Researcher: The target is the HTH luxR-type domain-containing protein from Dyadobacter: MSENSLLTFLDNNNSWQDLAQLLRLTKREWEVVVLLSRGLGTSDIATIICVEPKSVDNYRCKIAGKLKLKGRNKLFFYCLYNRDMLEQIYRQLLSI

The starting antibody Fv, numbered sequentially along its heavy (H:) and light (L:) chains, is: VH: EVQLLESGGGLVQPGGSLRLSCAASGITSNNLTFMYWVRQAPGKGLEWIGSILLSPNDFTYYADSAKGRFTISRDNSKNTLYLQMNSLRAEDTAVYYCARLQLGTTKSEYLWGQGTLVTVSS VL: DIQMTQSPSSLSASVGDRVTITCQASESDDWGSLAWYQQKPGKAPKLLIYRVSTLESGVPSRFSGSGSGTDFTLTISSLQPEDFATYYCQQFNIERDGAYTFGGGTKVEIK

Computed backbone of the complex, before any changes:
Amino acid sequence: MSENSLLTFLDNNNSWQDLAQLLRLTKREWEVVVLLSRGLGTSDIATIICVEPKSVDNYRCKIAGKLKLKGRNKLFFYCLYNRDMLEQIYRQLLSI
Amino acid sequence: EVQLLESGGGLVQPGGSLRLSCAASGITSNNLTFMYWVRQAPGKGLEWIGSILLSPNDFTYYADSAKGRFTISRDNSKNTLYLQMNSLRAEDTAVYYCARLQLGTTKSEYLWGQGTLVTVSS
Amino acid sequence: DIQMTQSPSSLSASVGDRVTITCQASESDDWGSLAWYQQKPGKAPKLLIYRVSTLESGVPSRFSGSGSGTDFTLTISSLQPEDFATYYCQQFNIERDGAYTFGGGTKVEIK
């Protein structure tokens, strides 16, 4: 993974449609996604981004809807599994 | 060094069609790349027409003014970006620029072509 | 489509003047993707500032950008003869289908 490009990863894992959906996330939603990918839960995320835990739960629901991932734990494991990809996309989006 | 070169501009009658090309010879990149078309009518400002996220399926996005009449595509070699313009009107008269935004981890790269003139006139 | 309202549409200034141009977006872009371009007659736009306030390489330090949310400002601290041009703000709103919107432009003229 670390020697392969983001673009090669997207090709090899048939993930270009995921990218199209991920690009519709707001920056706040991306912050939540990246923190989930690092293994943080709702209360830790709420502290880091300075919101109430219920706001984080709302963000997670919106993200799961946009990515078509049923269930709160499904999003969490998606983010963990795809951490390297998600962080690479996020860093590139921040460069805009 | 990558250069963008637009071509295909010229005189066309109202109702006609024209295809613009942008030669975008590829330096391979590990980073997400958007290309876009921007036009500028004589004496007027810059107007975004549409964008493309470079991928095997090429995701395209259009301004309201372009939807239904203009189509962005690439050739099979991936080196040429096209703007297909149909049902042209006098208000489509403009210099058409091709541009590229290549994302990076610390700095994005912005690149513009020199433009090609399209004149829509009877 | 997103609207970018730029003010003023034109201004006259003398060499050495401090010049301020404002830009207001109809929708916020939380990515901070607001850019400023300079364009001289017959030339393609040239990037000056990206990410609201970051100077592009080679751009003189007299140019600065600021703002947040929907309200943004380009400042030229001491206008030079080569700065007479038209300036455009631009926002790349990726979550709005990659919309890439320009302001109407501000022509800076010598006087």

Modeller: All structures and binding outcomes here are computed predictions, with nothing measured experimentally.

Researcher: What do H:F59Y, H:S108N and L:F92W do together?

Modeller: They are predicted to impair binding, so the start remains the working design. H:Tyr59 adds a hydrogen bond to the target's Gln17 (unprefixed residues are always the target's). H:Asn108 still bonds to Ser95, and L:Trp92 still meets Ile96. L:Glu95 loses Arg24, but the contacts single out no culprit.

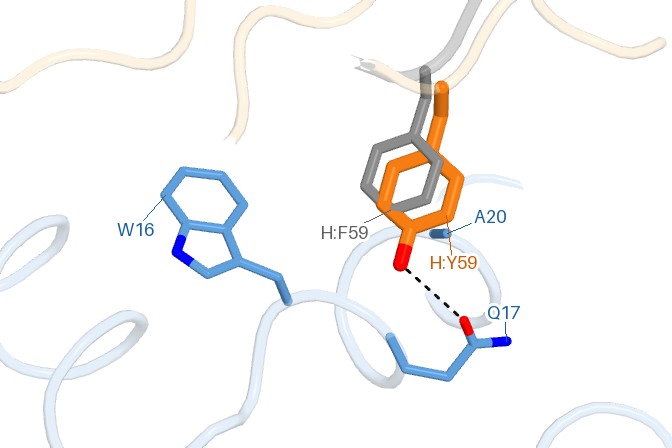
H:F59Y beside Trp16, Gln17 and Ala20, with the old side chain gray, the new one orange and target residues blue. Each close-up shows one of several predicted models, with close polar atoms joined by dashes; the description keeps to bonds found in a majority of the models.

Researcher: And L:E95Q, in CDR-L3?

Modeller: Predicted affinity is higher, and this becomes the working design. L:Gln95 keeps glutamate's contact with Arg24 and adds a hydrogen bond to the Leu25 backbone. An amide can donate to a backbone carbonyl where a carboxylate cannot, which may explain the gain. Nearby, L:Asp30 gains a bond to the Lys27 backbone.

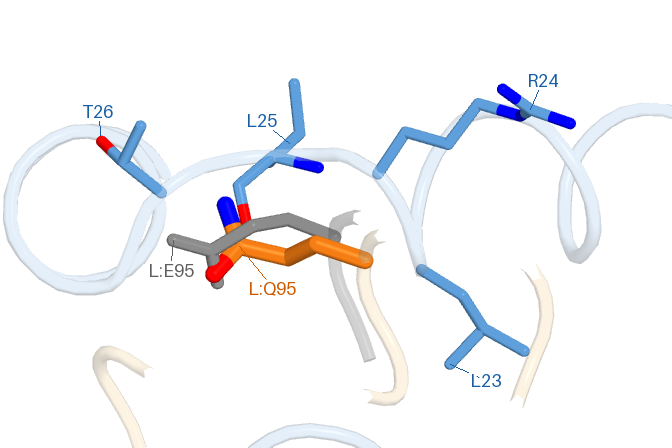
L:E95Q with Leu23, Arg24, Leu25 and Thr26.

Researcher: How about H:S55R, H:P56V and L:W31Y?

Modeller: That candidate underperforms in silico and is dropped. In CDR-H2, both new residues stay against Trp16, and H:Arg55 forms a salt bridge with Asp11. In CDR-L1, L:Tyr31 touches Ile96 but loses tryptophan's contacts with Trp30 and Tyr90. The smaller ring may cover this hydrophobic patch less well, though its effect isn't isolated.

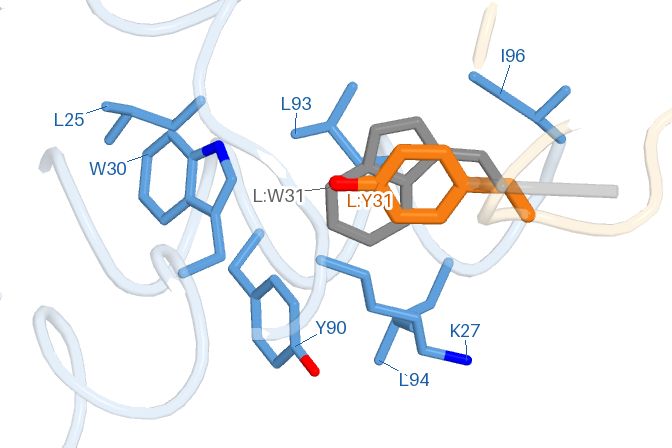
L:W31Y among Lys27, Trp30, Tyr90, Leu93 and Leu94.

Researcher: What if L:Q95F puts a ring in CDR-L3?

Modeller: It is computed to be unfavorable, so glutamine stays. Phenylalanine lies against Leu23 and Leu93, giving up Arg24 and the Leu25 backbone bond, while L:Asp30 loses Lys27. Hydrophobic contact apparently cannot replace that polar arrangement.

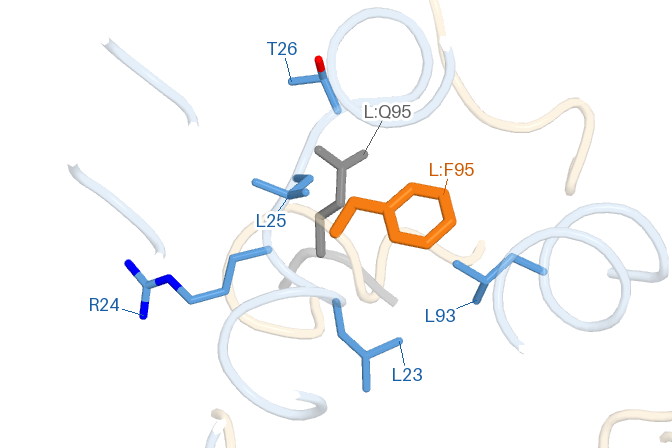
L:Q95F near Leu23, Arg24, Leu25 and Leu93.

Researcher: What does H:G104S do in CDR-H3?

Modeller: Predicted affinity is about the same, and glycine is kept. Either residue bonds to Ser95 through its backbone, which needs no particular side chain. H:Thr105 gains contact with Arg91, while H:Ser108 loses a hydrogen bond to Ser95.

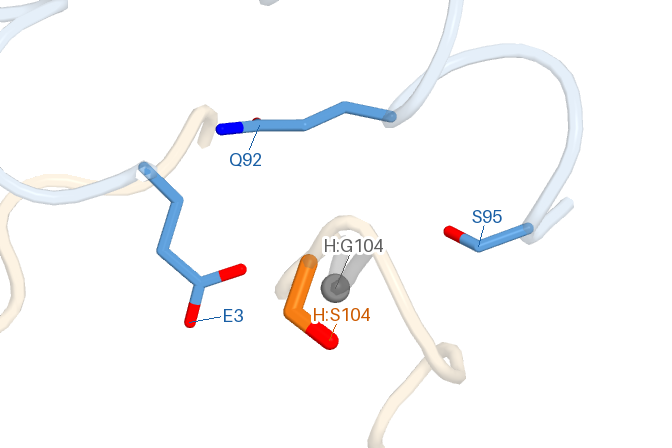
H:G104S with Glu3, Gln92 and Ser95.

Researcher: And next door, H:T105D?

Modeller: It makes no clear difference in silico, so the working design stands. Threonine only grazes Arg91 and Ser95, whereas aspartate forms a salt bridge with Arg91. The cost of stripping water from both charges may cancel their attraction.

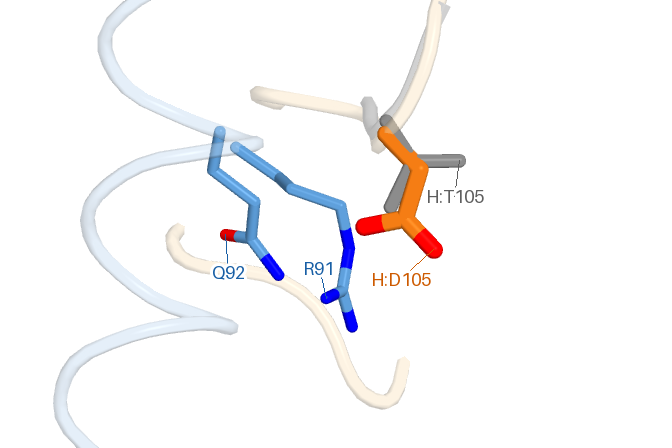
H:T105D beside Arg91 and Gln92.

Researcher: How do H:S55T, H:L103G and H:S108Y fare?

Modeller: Predicted affinity is lower, and none is kept. H:Thr55 still meets Trp16. H:Tyr108 rests against Ser95 and Ile96, bonding to Ser95 only backbone to backbone. Glycine removes H:Leu103's packing against Gln92 and Ile96, a plausible cause, although the other mutations could contribute.

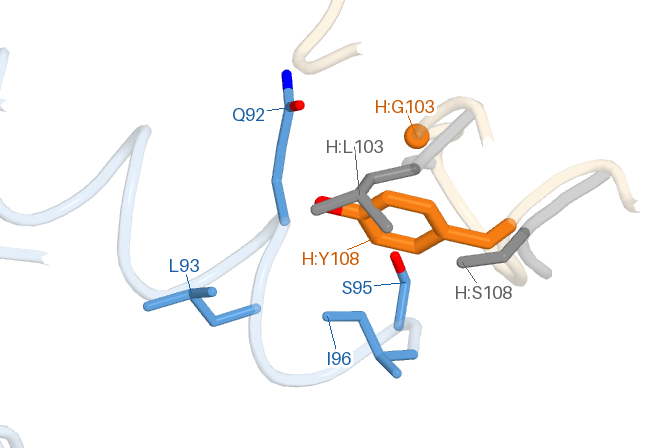
H:S108Y and H:L103G with Gln92, Leu93, Ser95 and Ile96.

Researcher: What about H:S29W, H:T106V and L:R51K?

Modeller: The candidate performs about equally in silico and isn't adopted. H:Trp29 settles against Leu7, which serine only brushed, and H:Val106 is as marginal to Ser95 as threonine was. In CDR-L2, L:Lys51 keeps arginine's contacts with Ser95 and Ile96 but loses its bond to the Ser95 backbone. These effects may be small or may offset each other.

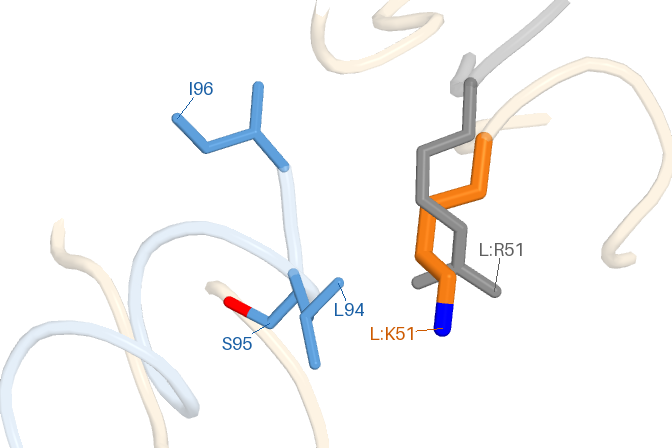
L:R51K next to Leu94, Ser95 and Ile96.

Researcher: Does H:G104A change anything?

Modeller: Predicted binding is essentially unchanged, and glycine stays. The backbone bond to Ser95 survives, as it does with serine, so small side chains seem interchangeable here.

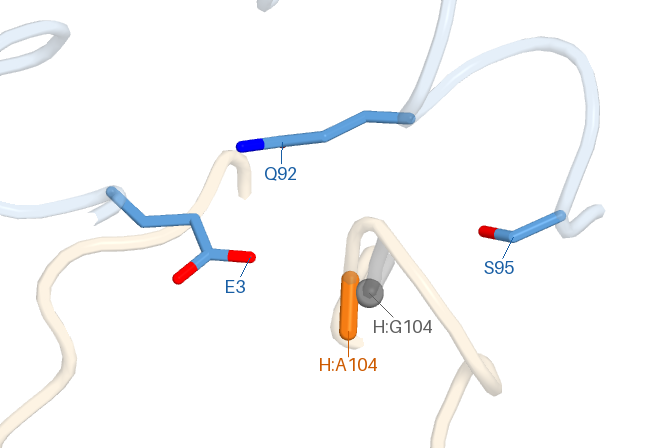
H:G104A with Glu3, Gln92 and Ser95.

Researcher: And H:L103Y?

Modeller: This mutation is predicted to impair binding, so leucine remains. Tyrosine keeps Gln92 and Ile96 and adds Leu93, but L:Phe92 and L:Ile94 both lose Ile96. The larger ring may disturb how the light chain fits around that residue.

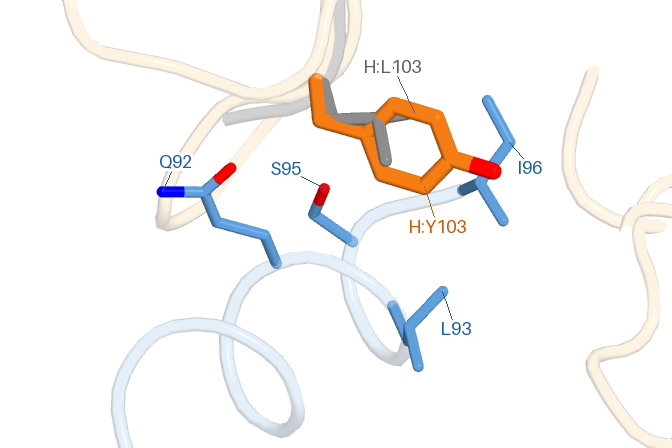
H:L103Y among Gln92, Leu93, Ser95 and Ile96.

Researcher: What comes of H:L103T, L:W31D and L:D97Q?

Modeller: They are computed to be strongly unfavorable and are discarded. No reliable bound arrangement emerges, so new contacts can't be described. The mutations shorten the leucine against Ile96, replace the tryptophan on the hydrophobic patch with a charge, and remove the acid paired with Arg24. Any of these could contribute.

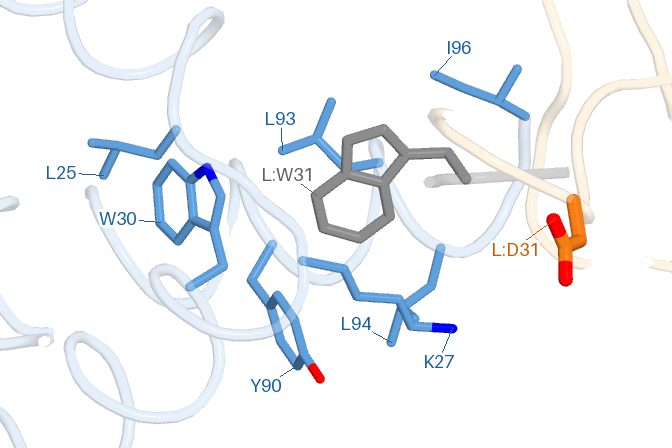
L:W31D laid onto the earlier design's pose, with Lys27, Trp30, Tyr90, Leu93 and Leu94.

Researcher: What about H:N30D, H:S55G and H:T105D?

Modeller: This candidate outperforms in silico and becomes the working design. In CDR-H1, H:Asp30 keeps asparagine's contact with Ser5 and adds backbone hydrogen bonds to Gln88 and Gln92. H:Gly55 largely withdraws from Trp16, while H:Leu53 and the H:Asn57 backbone engage it and H:Pro56 reaches Asp11. Glycine's flexibility may let that loop resettle. H:Asp105 pairs with Arg91, but was neutral alone, so the gain probably involves the other mutations or the combination.

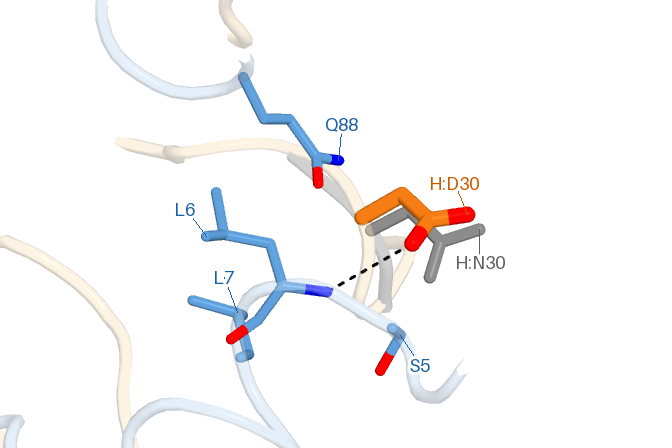
H:N30D with Ser5, Leu6, Leu7 and Gln88.

Researcher: On that background, how does H:S29F do?

Modeller: Predicted affinity is lower, and serine stays. H:Ser29 now hydrogen-bonds to Ser5 and pairs backbones with Leu7. Phenylalanine trades those bonds for nonpolar contact with Leu7. The earlier tryptophan replaced a serine that hardly touched the target, which may be why it was tolerated.

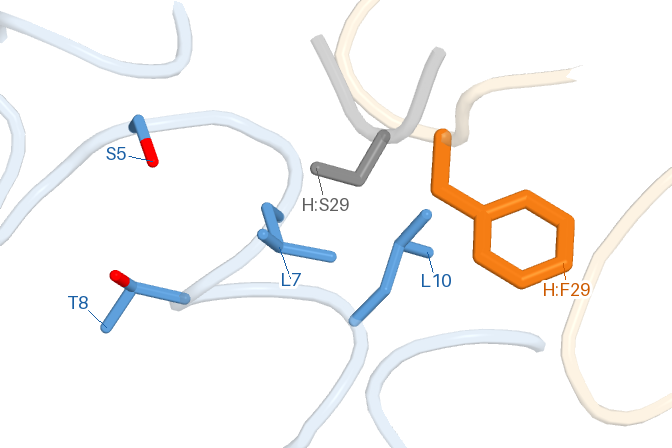
H:S29F beside Ser5, Leu7, Thr8 and Leu10.

Researcher: And H:N31G, H:S108P and L:G32N?

Modeller: Together they are computed to be about neutral and aren't carried forward. H:Asn31 and its replacement both only skim Gln92, and L:Asn32 loses glycine's faint contact with Ile96. H:Pro108 gives up serine's hydrogen bonds to Ser95, suggesting those are dispensable in this setting.

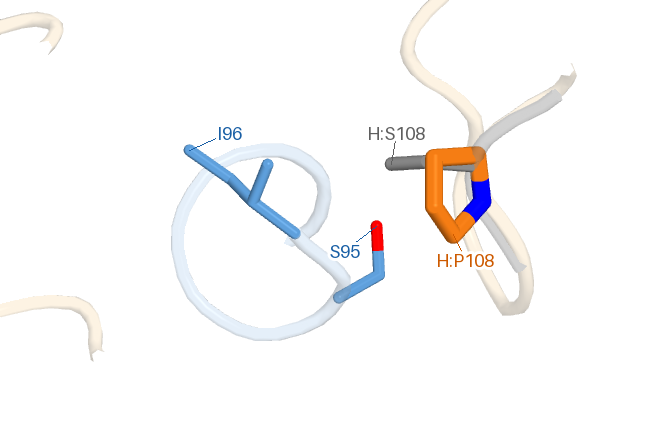
H:S108P with Ser95 and Ile96.

Researcher: What happens with H:S29F, H:N31G and H:S108P combined?

Modeller: The combination underperforms in silico, leaving the working design unchanged. H:Gly31 and H:Pro108 again make little contact. H:Phe29 touches Leu7 and bonds through its backbone to Asn4, but serine's bonds are gone and H:Asp30 loses Ser5. Since H:S29F is also unfavorable alone, it is the likeliest cause.

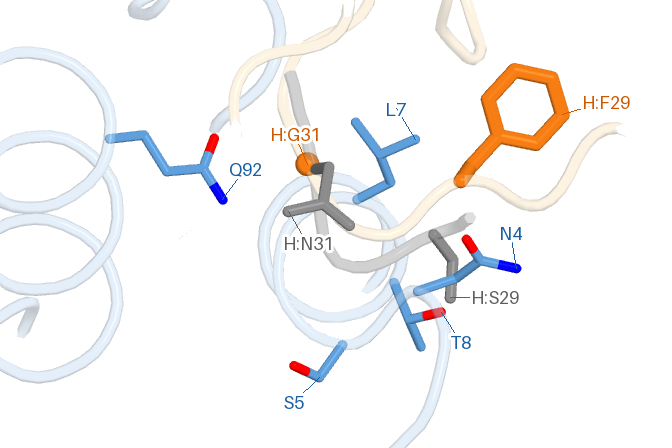
H:S29F and H:N31G with Asn4, Ser5, Leu7, Thr8 and Gln92.

Researcher: Which design is best overall?

Modeller: The one carrying L:E95Q, H:N30D, H:S55G and H:T105D. Its predicted affinity is far higher than the start's, with moderate confidence in the modelled interface. Its sequence is: VH: EVQLLESGGGLVQPGGSLRLSCAASGITSDNLTFMYWVRQAPGKGLEWIGSILLGPNDFTYYADSAKGRFTISRDNSKNTLYLQMNSLRAEDTAVYYCARLQLGDTKSEYLWGQGTLVTVSS VL: DIQMTQSPSSLSASVGDRVTITCQASESDDWGSLAWYQQKPGKAPKLLIYRVSTLESGVPSRFSGSGSGTDFTLTISSLQPEDFATYYCQQFNIQRDGAYTFGGGTKVEIK

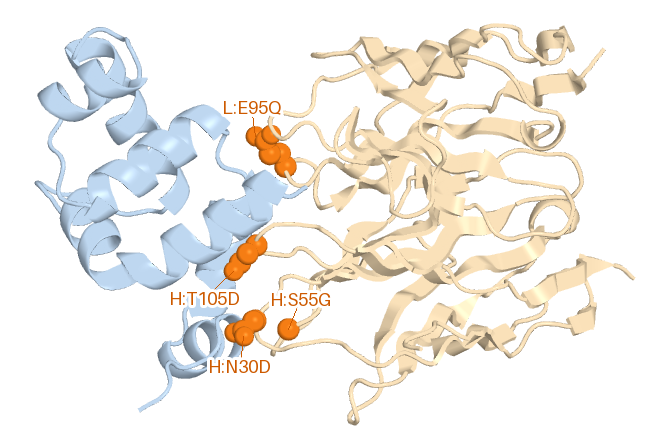
The final complex, with the target pale blue, the binder pale orange and side chains that differ from the start as orange spheres.

Researcher: So what does this target want from a binder?

Modeller: The predictions favor hydrophobic cover with well-placed hydrogen bonds around it. L:Trp31 supplies a broad ring across Trp30, Tyr90, Leu93 and Leu94, though it is only ever replaced alongside other mutations. Ile96 seems to suit the medium-sized H:Leu103, with L:Phe92 and L:Ile94 close by. H:Leu32 covers Leu6 and Leu19, while H:Leu53, H:Pro56 and H:Phe59 surround Trp16.

Among polar contacts, the clearest preference is a neutral amide at L:95, bonding to the Leu25 backbone while L:Asp97 pairs with Arg24. Small, polar H:Ser29 suits Ser5 and Leu7. H:Asp30, H:Gly55 and H:Asp105 are favored as a set, and H:104 accepts glycine, alanine or serine.

The predictions argue against phenylalanine at L:95 or at H:29 once serine is bonded, against tyrosine at H:103, and against stripping H:Leu103, L:Trp31 and L:Asp97 together. An added salt bridge or ring contact is not enough to raise predicted affinity, especially when existing contacts are lost in exchange.